# Fitting a minibinder to a bacterial lipoprotein

The starting design is a 63-residue minibinder whose position on its target, a bacterial lipoprotein, cannot be modelled with confidence. Every structure and binding effect here is a computer prediction, not a measurement.

Target sequence: MVQRKPTAMLMAVVFAIAMTGCPGTFPPPPYDATGTYTGTWKGKSNEDNPQRVKECPLQIVLTHNPAADFPEDHLVQGIVTIDYSCIEFPEWAETPPSSVVEVGGVLQDNGTLSLISGGCTTALCVVLTLTGAGVDEDGDGLLDSYSGAWAYTILLAGVEPFGFTGKFQVSVAE

Starting design: QLTYTFEDGNLVRAEQNGLIFILDYTPEIDDDDDDDDKIIQRVLITVEYNGMSAEIVQDVELN

Structure prediction before any mutation:
């Protein structure tokens, strides 16, 4: 199951950043991403006759410590809640048991926020990637909106991957 | 558990429970002469697990 406390692995990522970074490669993050964000995603499946999702609910809850020492100030953790009623899963891909997907992510110096999740149960892996721009609209240092590219993919040995690609947009919920 | 690898401030690899994500960034481009404020970054994400793979192309508007 997906590890909920990546403390030891975060320390390994921290060390890798220090070994590959140059001075000035890691400026302070442009915003605090901590918050609850709601909105939607849209896209289409990779099937020969694609499913089309026009507007499906999406919630993202993020934790971030932008005041921490490098590299923790560039790391984000959280969860993404996906409304599976928008998706017709193929018969070979048992519906994943949870619509709550734990994510980790990285906030880049240009404001790009990438969220990545992957976890396997027995023989089925769920992969979620979100890459997009975070915007601090009123300049108060807090992320207000986050939008970009959406991909949700299911992998199973011996079967073509099933998934959706498209876009997402969320805004701070309060 | 998650492991992240960075090069020059960009996430280039992540690994979780046997899943491997490889991220490859195309240089930023201005793809519209009539709209000079659009900058697109293409990210190719390869996901690998036990000899299986999938490729995801994401075009991210940077502004």
């Amino acid at each position: 199951m997906v590890q909920r406390k990546p403390t030891a692995m975060l320390m390994a990522v921290v060390f890798a950043i220090a070994m590959t970074g140059c001075p000035g490669t890691f400026p302070p993050p442009p915003y605090d991403a901590t918050g609850t964000y709601t909105g939607t995603w849209k896209g289409k499946s990779n099937e020969d006759n694609p499913q089309r999702v026009k507007e499906c609910p999406l919630q993202i809850v993020l934790t971030h410590n932008p005041a921490a020492d490098f590299p923790e100030d560039h790391l984000v953790q959280g969860i993404v809640t996906i409304d599976y009623s928008c998706i017709e899963f193929p018969e070979w891909a048992e519906t994943p048991p949870s619509s709550v997907v734990e994510v980790g992510g990285v906030l880049q110096d240009n404001g790009t926020l990438s969220l990545i999740s992957g976890g396997c149960t027995t023989a089925l892996c769920v992969v979620l990637t979100l890459t997009g721009a975070g915007v601090d609209e009123d300049g108060d240092g807090l992320l207000d909106s986050y939008s970009g590219a959406w991909a949700y993919t299911i992998l199973l040995a011996g079967v073509e991957p099933f998934g959706f690609t498209g876009k997402f947009q969320v805004s701070v919920a309060e | 558990q998650l492991t992240y690898t960075f090069e020059d401030g960009n996430l280039v690899r992540a690994e979780q429970n046997g899943l491997i994500f490889i991220l490859d960034y195309t240089p930023e481009i201005d793809d519209d002469d009539d709209d000079d404020d659009k900058i697109i970054q293409r990210v190719l994400i390869t996901v690998e697990y036990n000899g299986m793979s999938a490729e995801i192309v994401q075009d991210v508007e940077l502004n």

Each trial makes one swap in the binder and compares the result with the best design so far.

## Trial 1: L2F

Problem: Binder L2 lies in a loop, with no reliable contacts to go by. What happens with phenylalanine there?

Solution: L2F scores far above the start and is kept. The binder now has a defined position, with F2 against target I116 and S117. The broad ring probably provides an anchor.

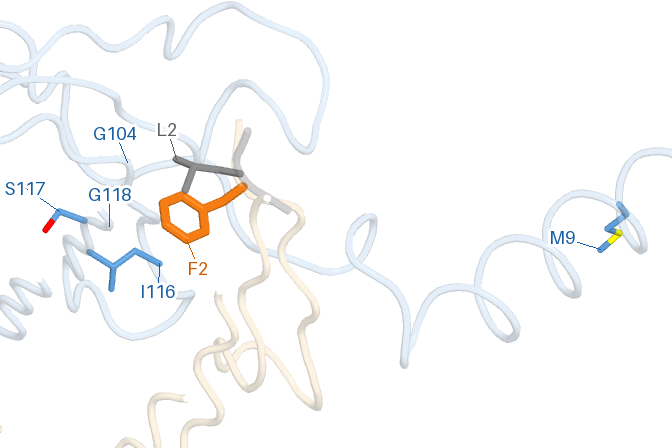
L2F near target I116 and S117, with the old side chain gray, the new one orange and target residues blue. Dashes in these pictures mark polar contacts in a single prediction; the text follows the consensus of the predictions, so the two can differ.

## Trial 2: V60L

Problem: On the binder's fifth strand, V60 rests against target T131. How does the longer leucine fare?

Solution: V60L is expected to reduce affinity, so valine stays. Leucine still meets T131, but binder Q58 loses its hydrogen bond to the backbone of target A149. The extra length may nudge the strand.

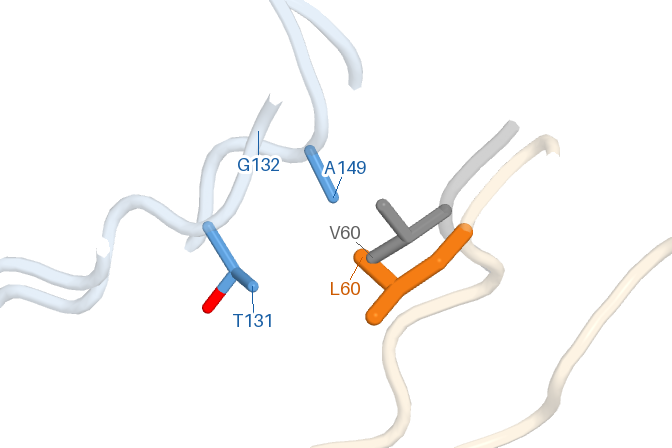
V60L beside target T131, G132 and A149.

## Trial 3: F2I

Problem: Binder F2 lies against target I116 and S117. What does branched isoleucine do in this loop?

Solution: F2I scores far below the best design so far. Isoleucine only grazes target G104 and I116, and the binder shifts, parting its L19 from target C120 and breaking its N50 hydrogen bond to target T122. Since leucine also fares poorly, the aromatic ring seems to matter.

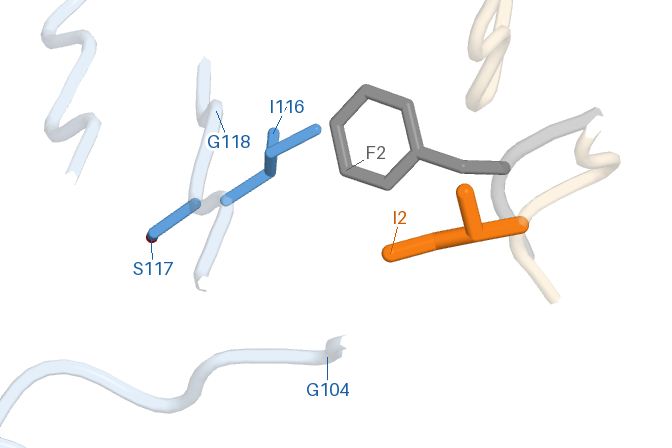
F2I with target G104, I116 and S117.

## Trial 4: Y4V

Problem: Y4, on the binder's first strand, contacts target L75 and V106 and hydrogen-bonds to the G105 backbone. What follows from a swap to valine?

Solution: Y4V is predicted to diminish binding greatly. Valine just brushes target M11, L75 and V106, the binder moves, and its N50 loses the bond to target T122. Valine is probably too short to cover this patch.

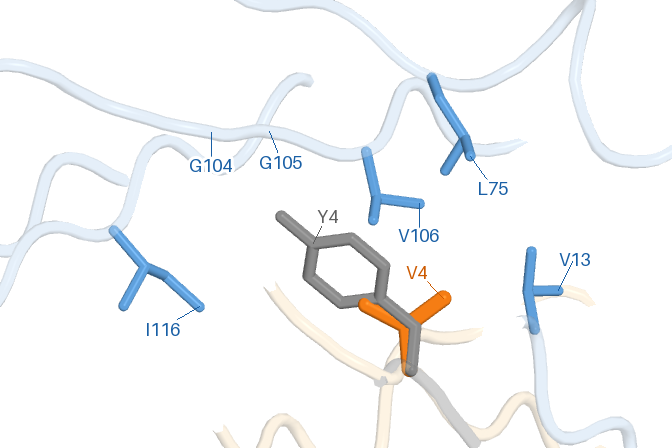
Y4V near target L75, G105 and V106.

## Trial 5: M52R

Problem: M52, on the binder's fifth strand, nestles among target A123, L155, L156 and A157. How does arginine compare?

Solution: A large drop in affinity is expected. Arginine hydrogen-bonds to the backbone of target T122 and A123 and still meets L156 and A157, but leaves L155. Binder L19 and N50 also lose their partners. The new bonds apparently cannot repay putting a charge in a nonpolar patch.

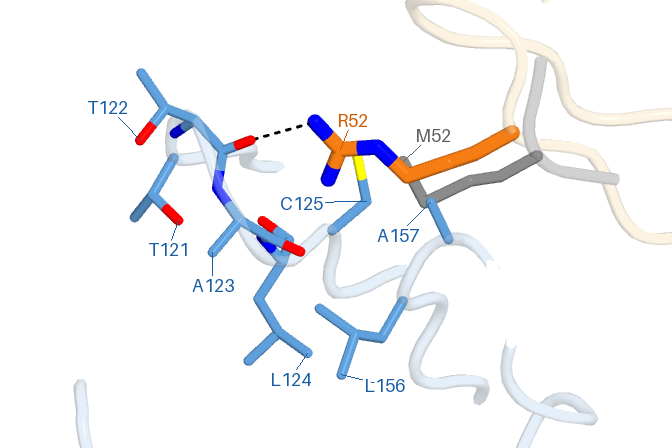
M52R among target T122, A123, L156 and A157.

## Trial 6: Y49L

Problem: On the binder's fourth strand, Y49 contacts target C120, T121 and C125 and hydrogen-bonds to the T121 backbone. What does leucine change?

Solution: Y49L scores far below the best design so far, and the binder can no longer be placed reliably. Leucine lacks both the ring and the hydroxyl, and either loss could be responsible.

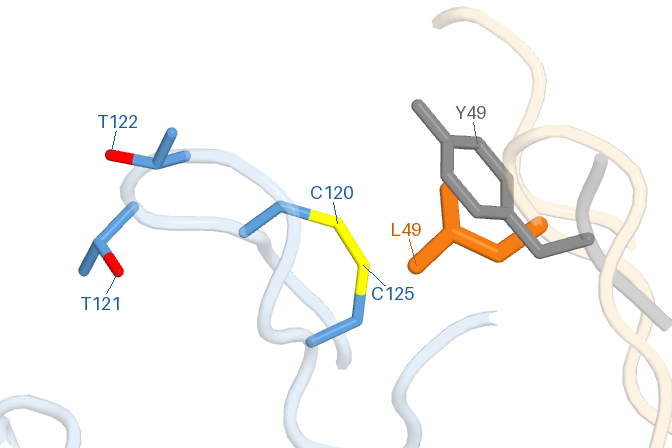
Y49L beside target C120, T121 and C125.

## Trial 7: L19H

Problem: L19, on the binder's third strand, covers target G118 and C120. What is the effect of histidine?

Solution: L19H is predicted to diminish binding sharply, leaving the arrangement of the complex uncertain. Glycine and cysteine offer a largely nonpolar surface, which a polar ring may match poorly.

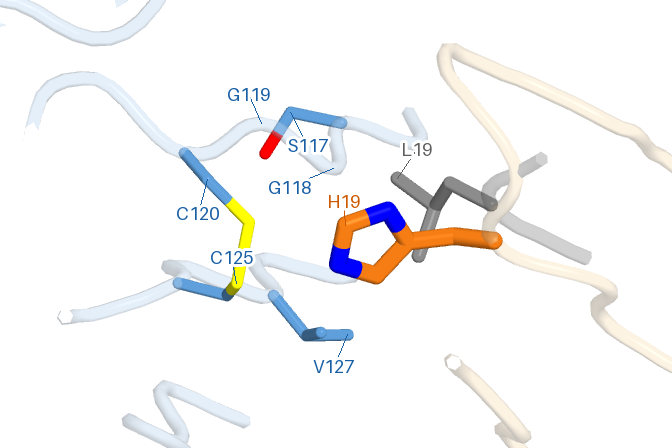
L19H near target G118, C120 and C125.

## Trial 8: L19A

Problem: What if binder L19, over target G118 and C120, becomes the small, nonpolar alanine?

Solution: L19A is expected to reduce affinity greatly, and no dependable binding position emerges. Being nonpolar is apparently not enough without leucine's reach.

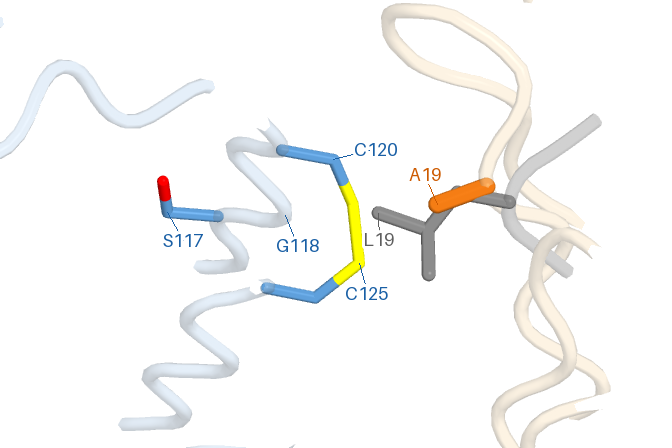
L19A with target G118 and C120.

## Trial 9: Q58I

Problem: Q58, on the binder's fifth strand, hydrogen-bonds to target T129 and T131 and to the backbone of T129 and A149, while leaning on A149. How does strand-favoring isoleucine do?

Solution: Q58I scores far below the best design so far, with no trustworthy placement. Its side chain cannot form hydrogen bonds, which likely removes a network holding the binder in register.

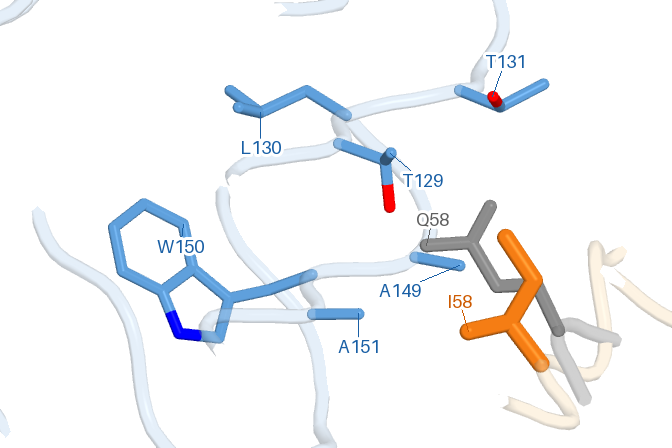
Q58I near target T129, T131 and A149.

## Trial 10: N10L

Problem: N10, on the binder's second strand, makes only glancing contact with target Q108. What happens with leucine?

Solution: N10L is predicted to boost binding and is carried forward with L2F. Leucine settles against Q108, plausibly using the nonpolar stem of that side chain.

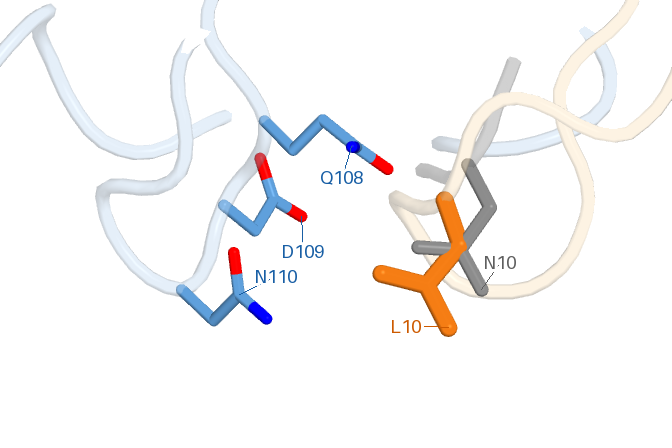
N10L beside target Q108, D109 and N110.

## Trial 11: Y4F

Problem: Binder Y4 touches target L75 and V106 and bonds to the G105 backbone. What comes of removing just its hydroxyl?

Solution: Y4F scores below the best design so far. The ring contacts target L75, G104 and G105, but the hydrogen bond and V106 contact are gone. The setback is smaller than with valine, suggesting that ring and hydroxyl both contribute.

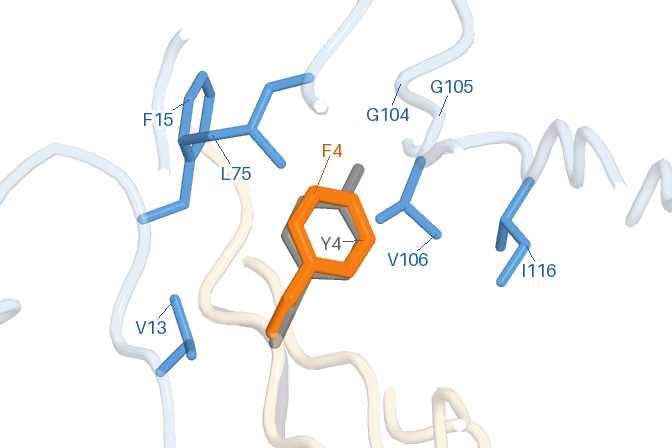
Y4F with target L75, G104, G105 and V106.

## Trial 12: F6I

Problem: F6, on the binder's first strand, lies against target I17 and V106. How does isoleucine fare here?

Solution: F6I is expected to enhance affinity, making L2F/F6I/N10L the best design so far. Isoleucine retains only the V106 contact, so the contacts do not explain the gain. Its branched shape may suit the strand.

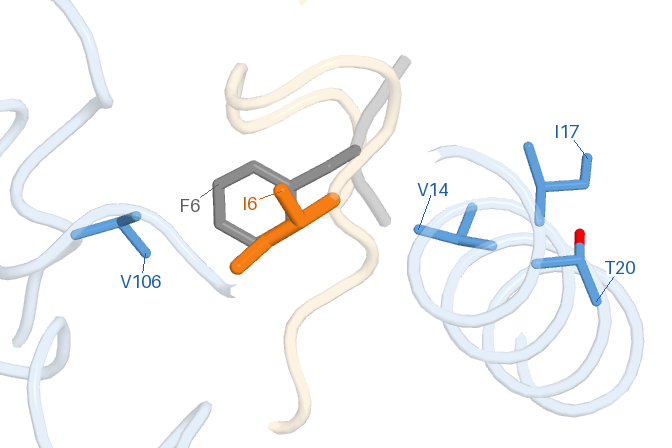
F6I near target I17 and V106.

## Trial 13: S53D

Problem: S53, on the binder's fifth strand, skims target L155 and P161. What does a negative charge do there?

Solution: Predicted binding is essentially unchanged, and serine stays. Aspartate skims the same residues, probably too lightly for its charge to matter.

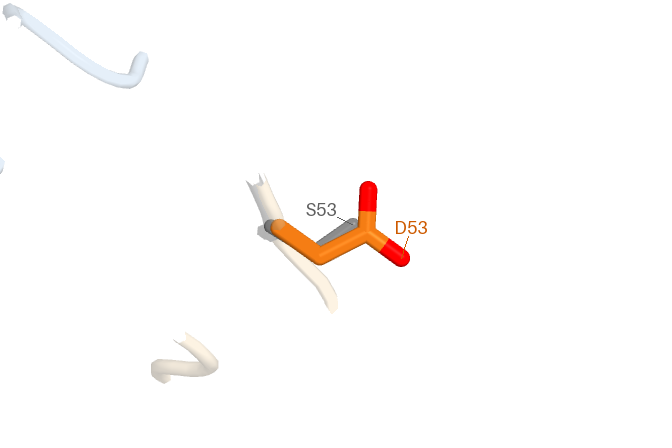
S53D, with no target residue close enough to be drawn.

## Trial 14: V47K

Problem: V47, on the binder's fourth strand, meets target V127. What follows from a swap to lysine?

Solution: V47K is predicted to diminish binding severely, and the binder's position becomes unclear. A long, charged side chain is probably hard to accommodate where two valines meet.

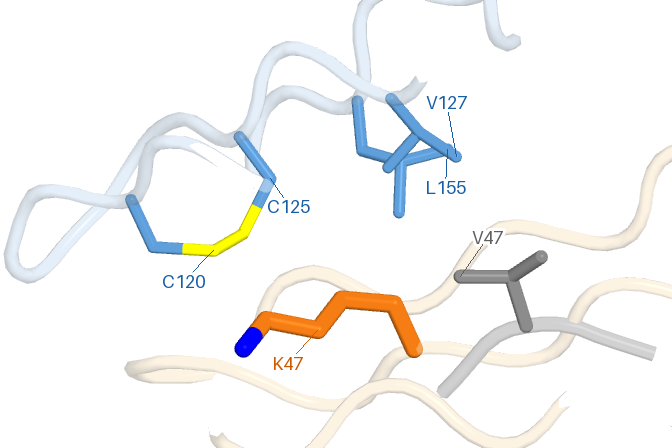
V47K laid onto the earlier design's pose, near target C125, V127 and L155.

## Trial 15: D59E

Problem: D59, on the binder's fifth strand, hardly reaches target A149. How does the longer glutamate compare?

Solution: D59E scores about level with the best design so far and is not adopted. The charge and the faint A149 contact remain, so the target likely sees little difference.

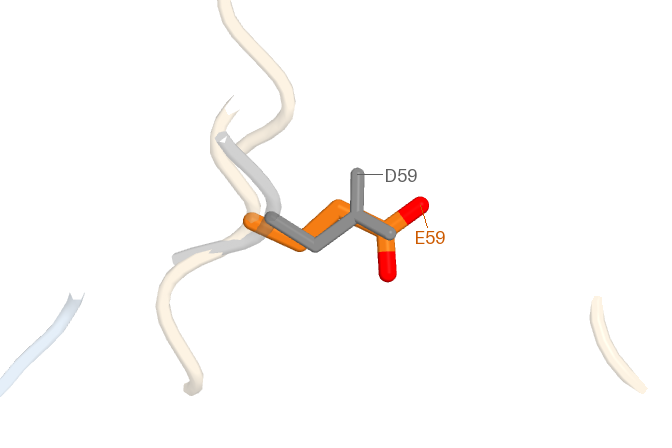
D59E, with no target residue near enough to appear.

## Trial 16: A14Y

Problem: A14, on the binder's second strand, lightly brushes target I116. What happens with a tyrosine ring there?

Solution: A14Y is expected to reduce affinity greatly, and the complex has no reliable arrangement. The space beside I116 may be too tight for a ring.

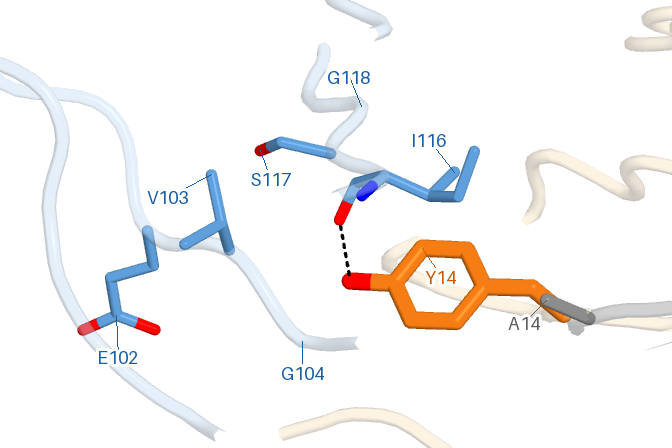
A14Y near target G104, I116 and S117.

## Trial 17: L19N

Problem: Binder L19 contacts target G118 and C120. How does asparagine, similar in size but polar, perform?

Solution: L19N scores far below the best design so far. Asparagine scarcely meets C120 and the binder shifts. Its L10 leaves target Q108, and its Y49 and N50 lose their hydrogen bonds to target T121 and T122. Together with histidine and alanine, this suggests that the position needs both bulk and nonpolar character.

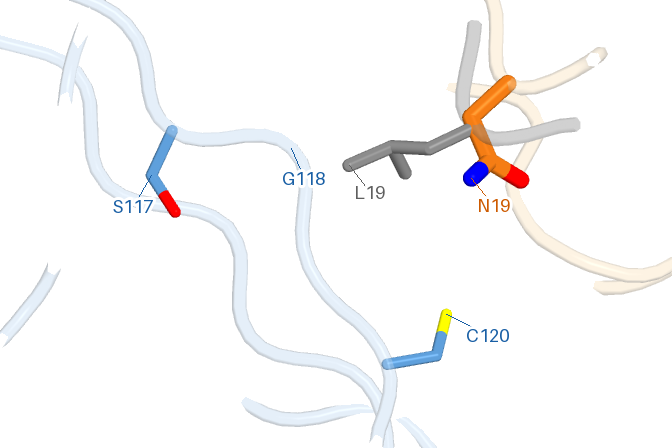
L19N beside target S117, G118 and C120.

## Trial 18: V60A

Problem: Binder V60 rests on target T131. What does trimming it to alanine do?

Solution: Predicted binding falls steeply. Alanine still contacts T131, yet distant hydrogen bonds vanish, from binder G9 to target D109 and from binder L11 and Y25 to target Q108. Leucine also disturbs a bond elsewhere, so valine's shape may help seat the binder.

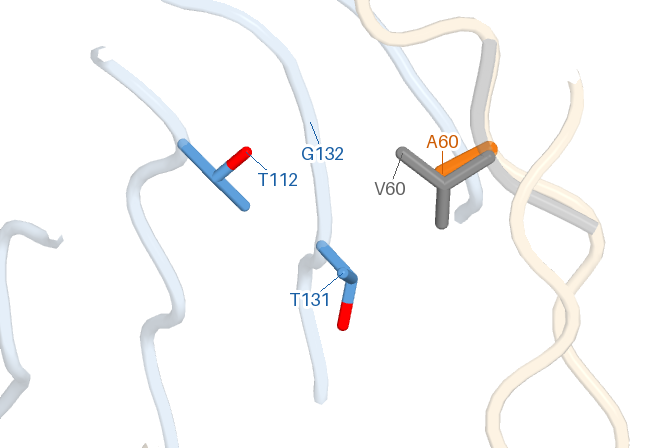
V60A with target T112, T131 and G132.

## Trial 19: Y49L

Problem: With F6I/N10L in place, binder Y49 contacts target C120 and C125 and bonds to the T121 backbone. How does leucine fare in this setting?

Solution: As in trial 6, Y49L scores far below the best design so far and cannot be placed with confidence. The gains elsewhere apparently do not make up for losing tyrosine.

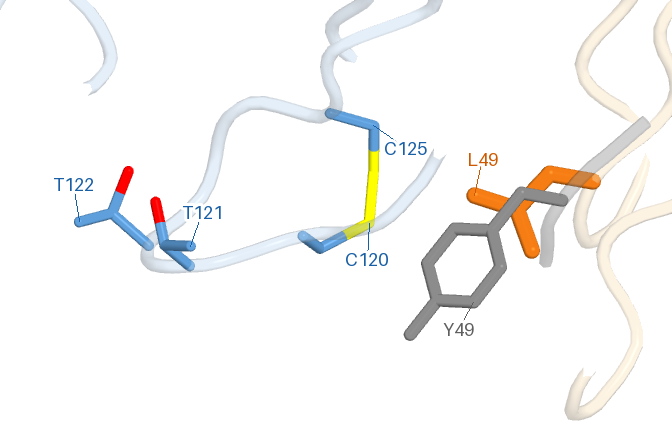
Y49L near target C120, T121, T122 and C125.

## What this target wants

The best design overall is L2F/F6I/N10L, which scores far above the start and has a confidently predicted interface.

Final design: QFTYTIEDGLLVRAEQNGLIFILDYTPEIDDDDDDDDKIIQRVLITVEYNGMSAEIVQDVELN

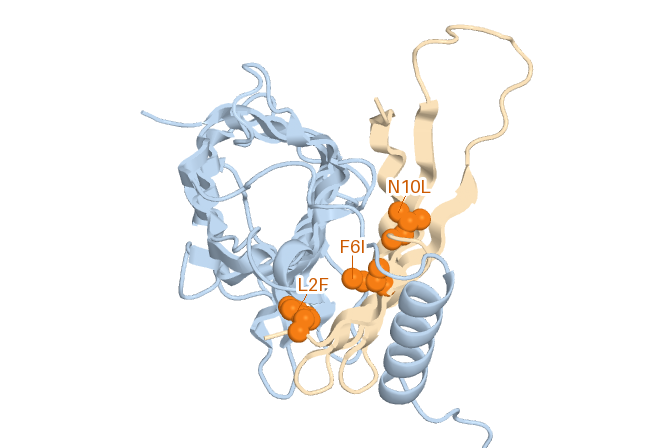
The whole final complex, with the target pale blue, the binder pale orange and the L2F/F6I/N10L side chains as orange spheres.

The predictions favor a broad, mostly nonpolar binder face with aromatic rings at particular sites: F2 on target I116 and S117, Y4 on target L75, G105 and V106, and Y49 on target C120 and C125. Both tyrosines also hydrogen-bond to the target backbone. Medium-sized nonpolar side chains are favored elsewhere, with binder I6, L10, L19, V47 and V60 meeting target V106, Q108, C120, V127 and T131 respectively, and binder M52 lying by target L155 and L156.

The modelled interface also appears to depend on the hydrogen bonds from binder Q58 to target T129 and T131. Binder G9, L11, Y25 and N50 add hydrogen bonds, and F21, I45, A54 and I56 add packing, though no swap tests them.

The predictions argue against positive charge at binder positions 47 and 52, polar or tiny residues at 19, a bulky ring at 14, a nonpolar replacement at 58, resizing V60, and removing the rings at 2, 4 or 49. The swaps tried at the peripheral positions 53 and 59 make little predicted difference.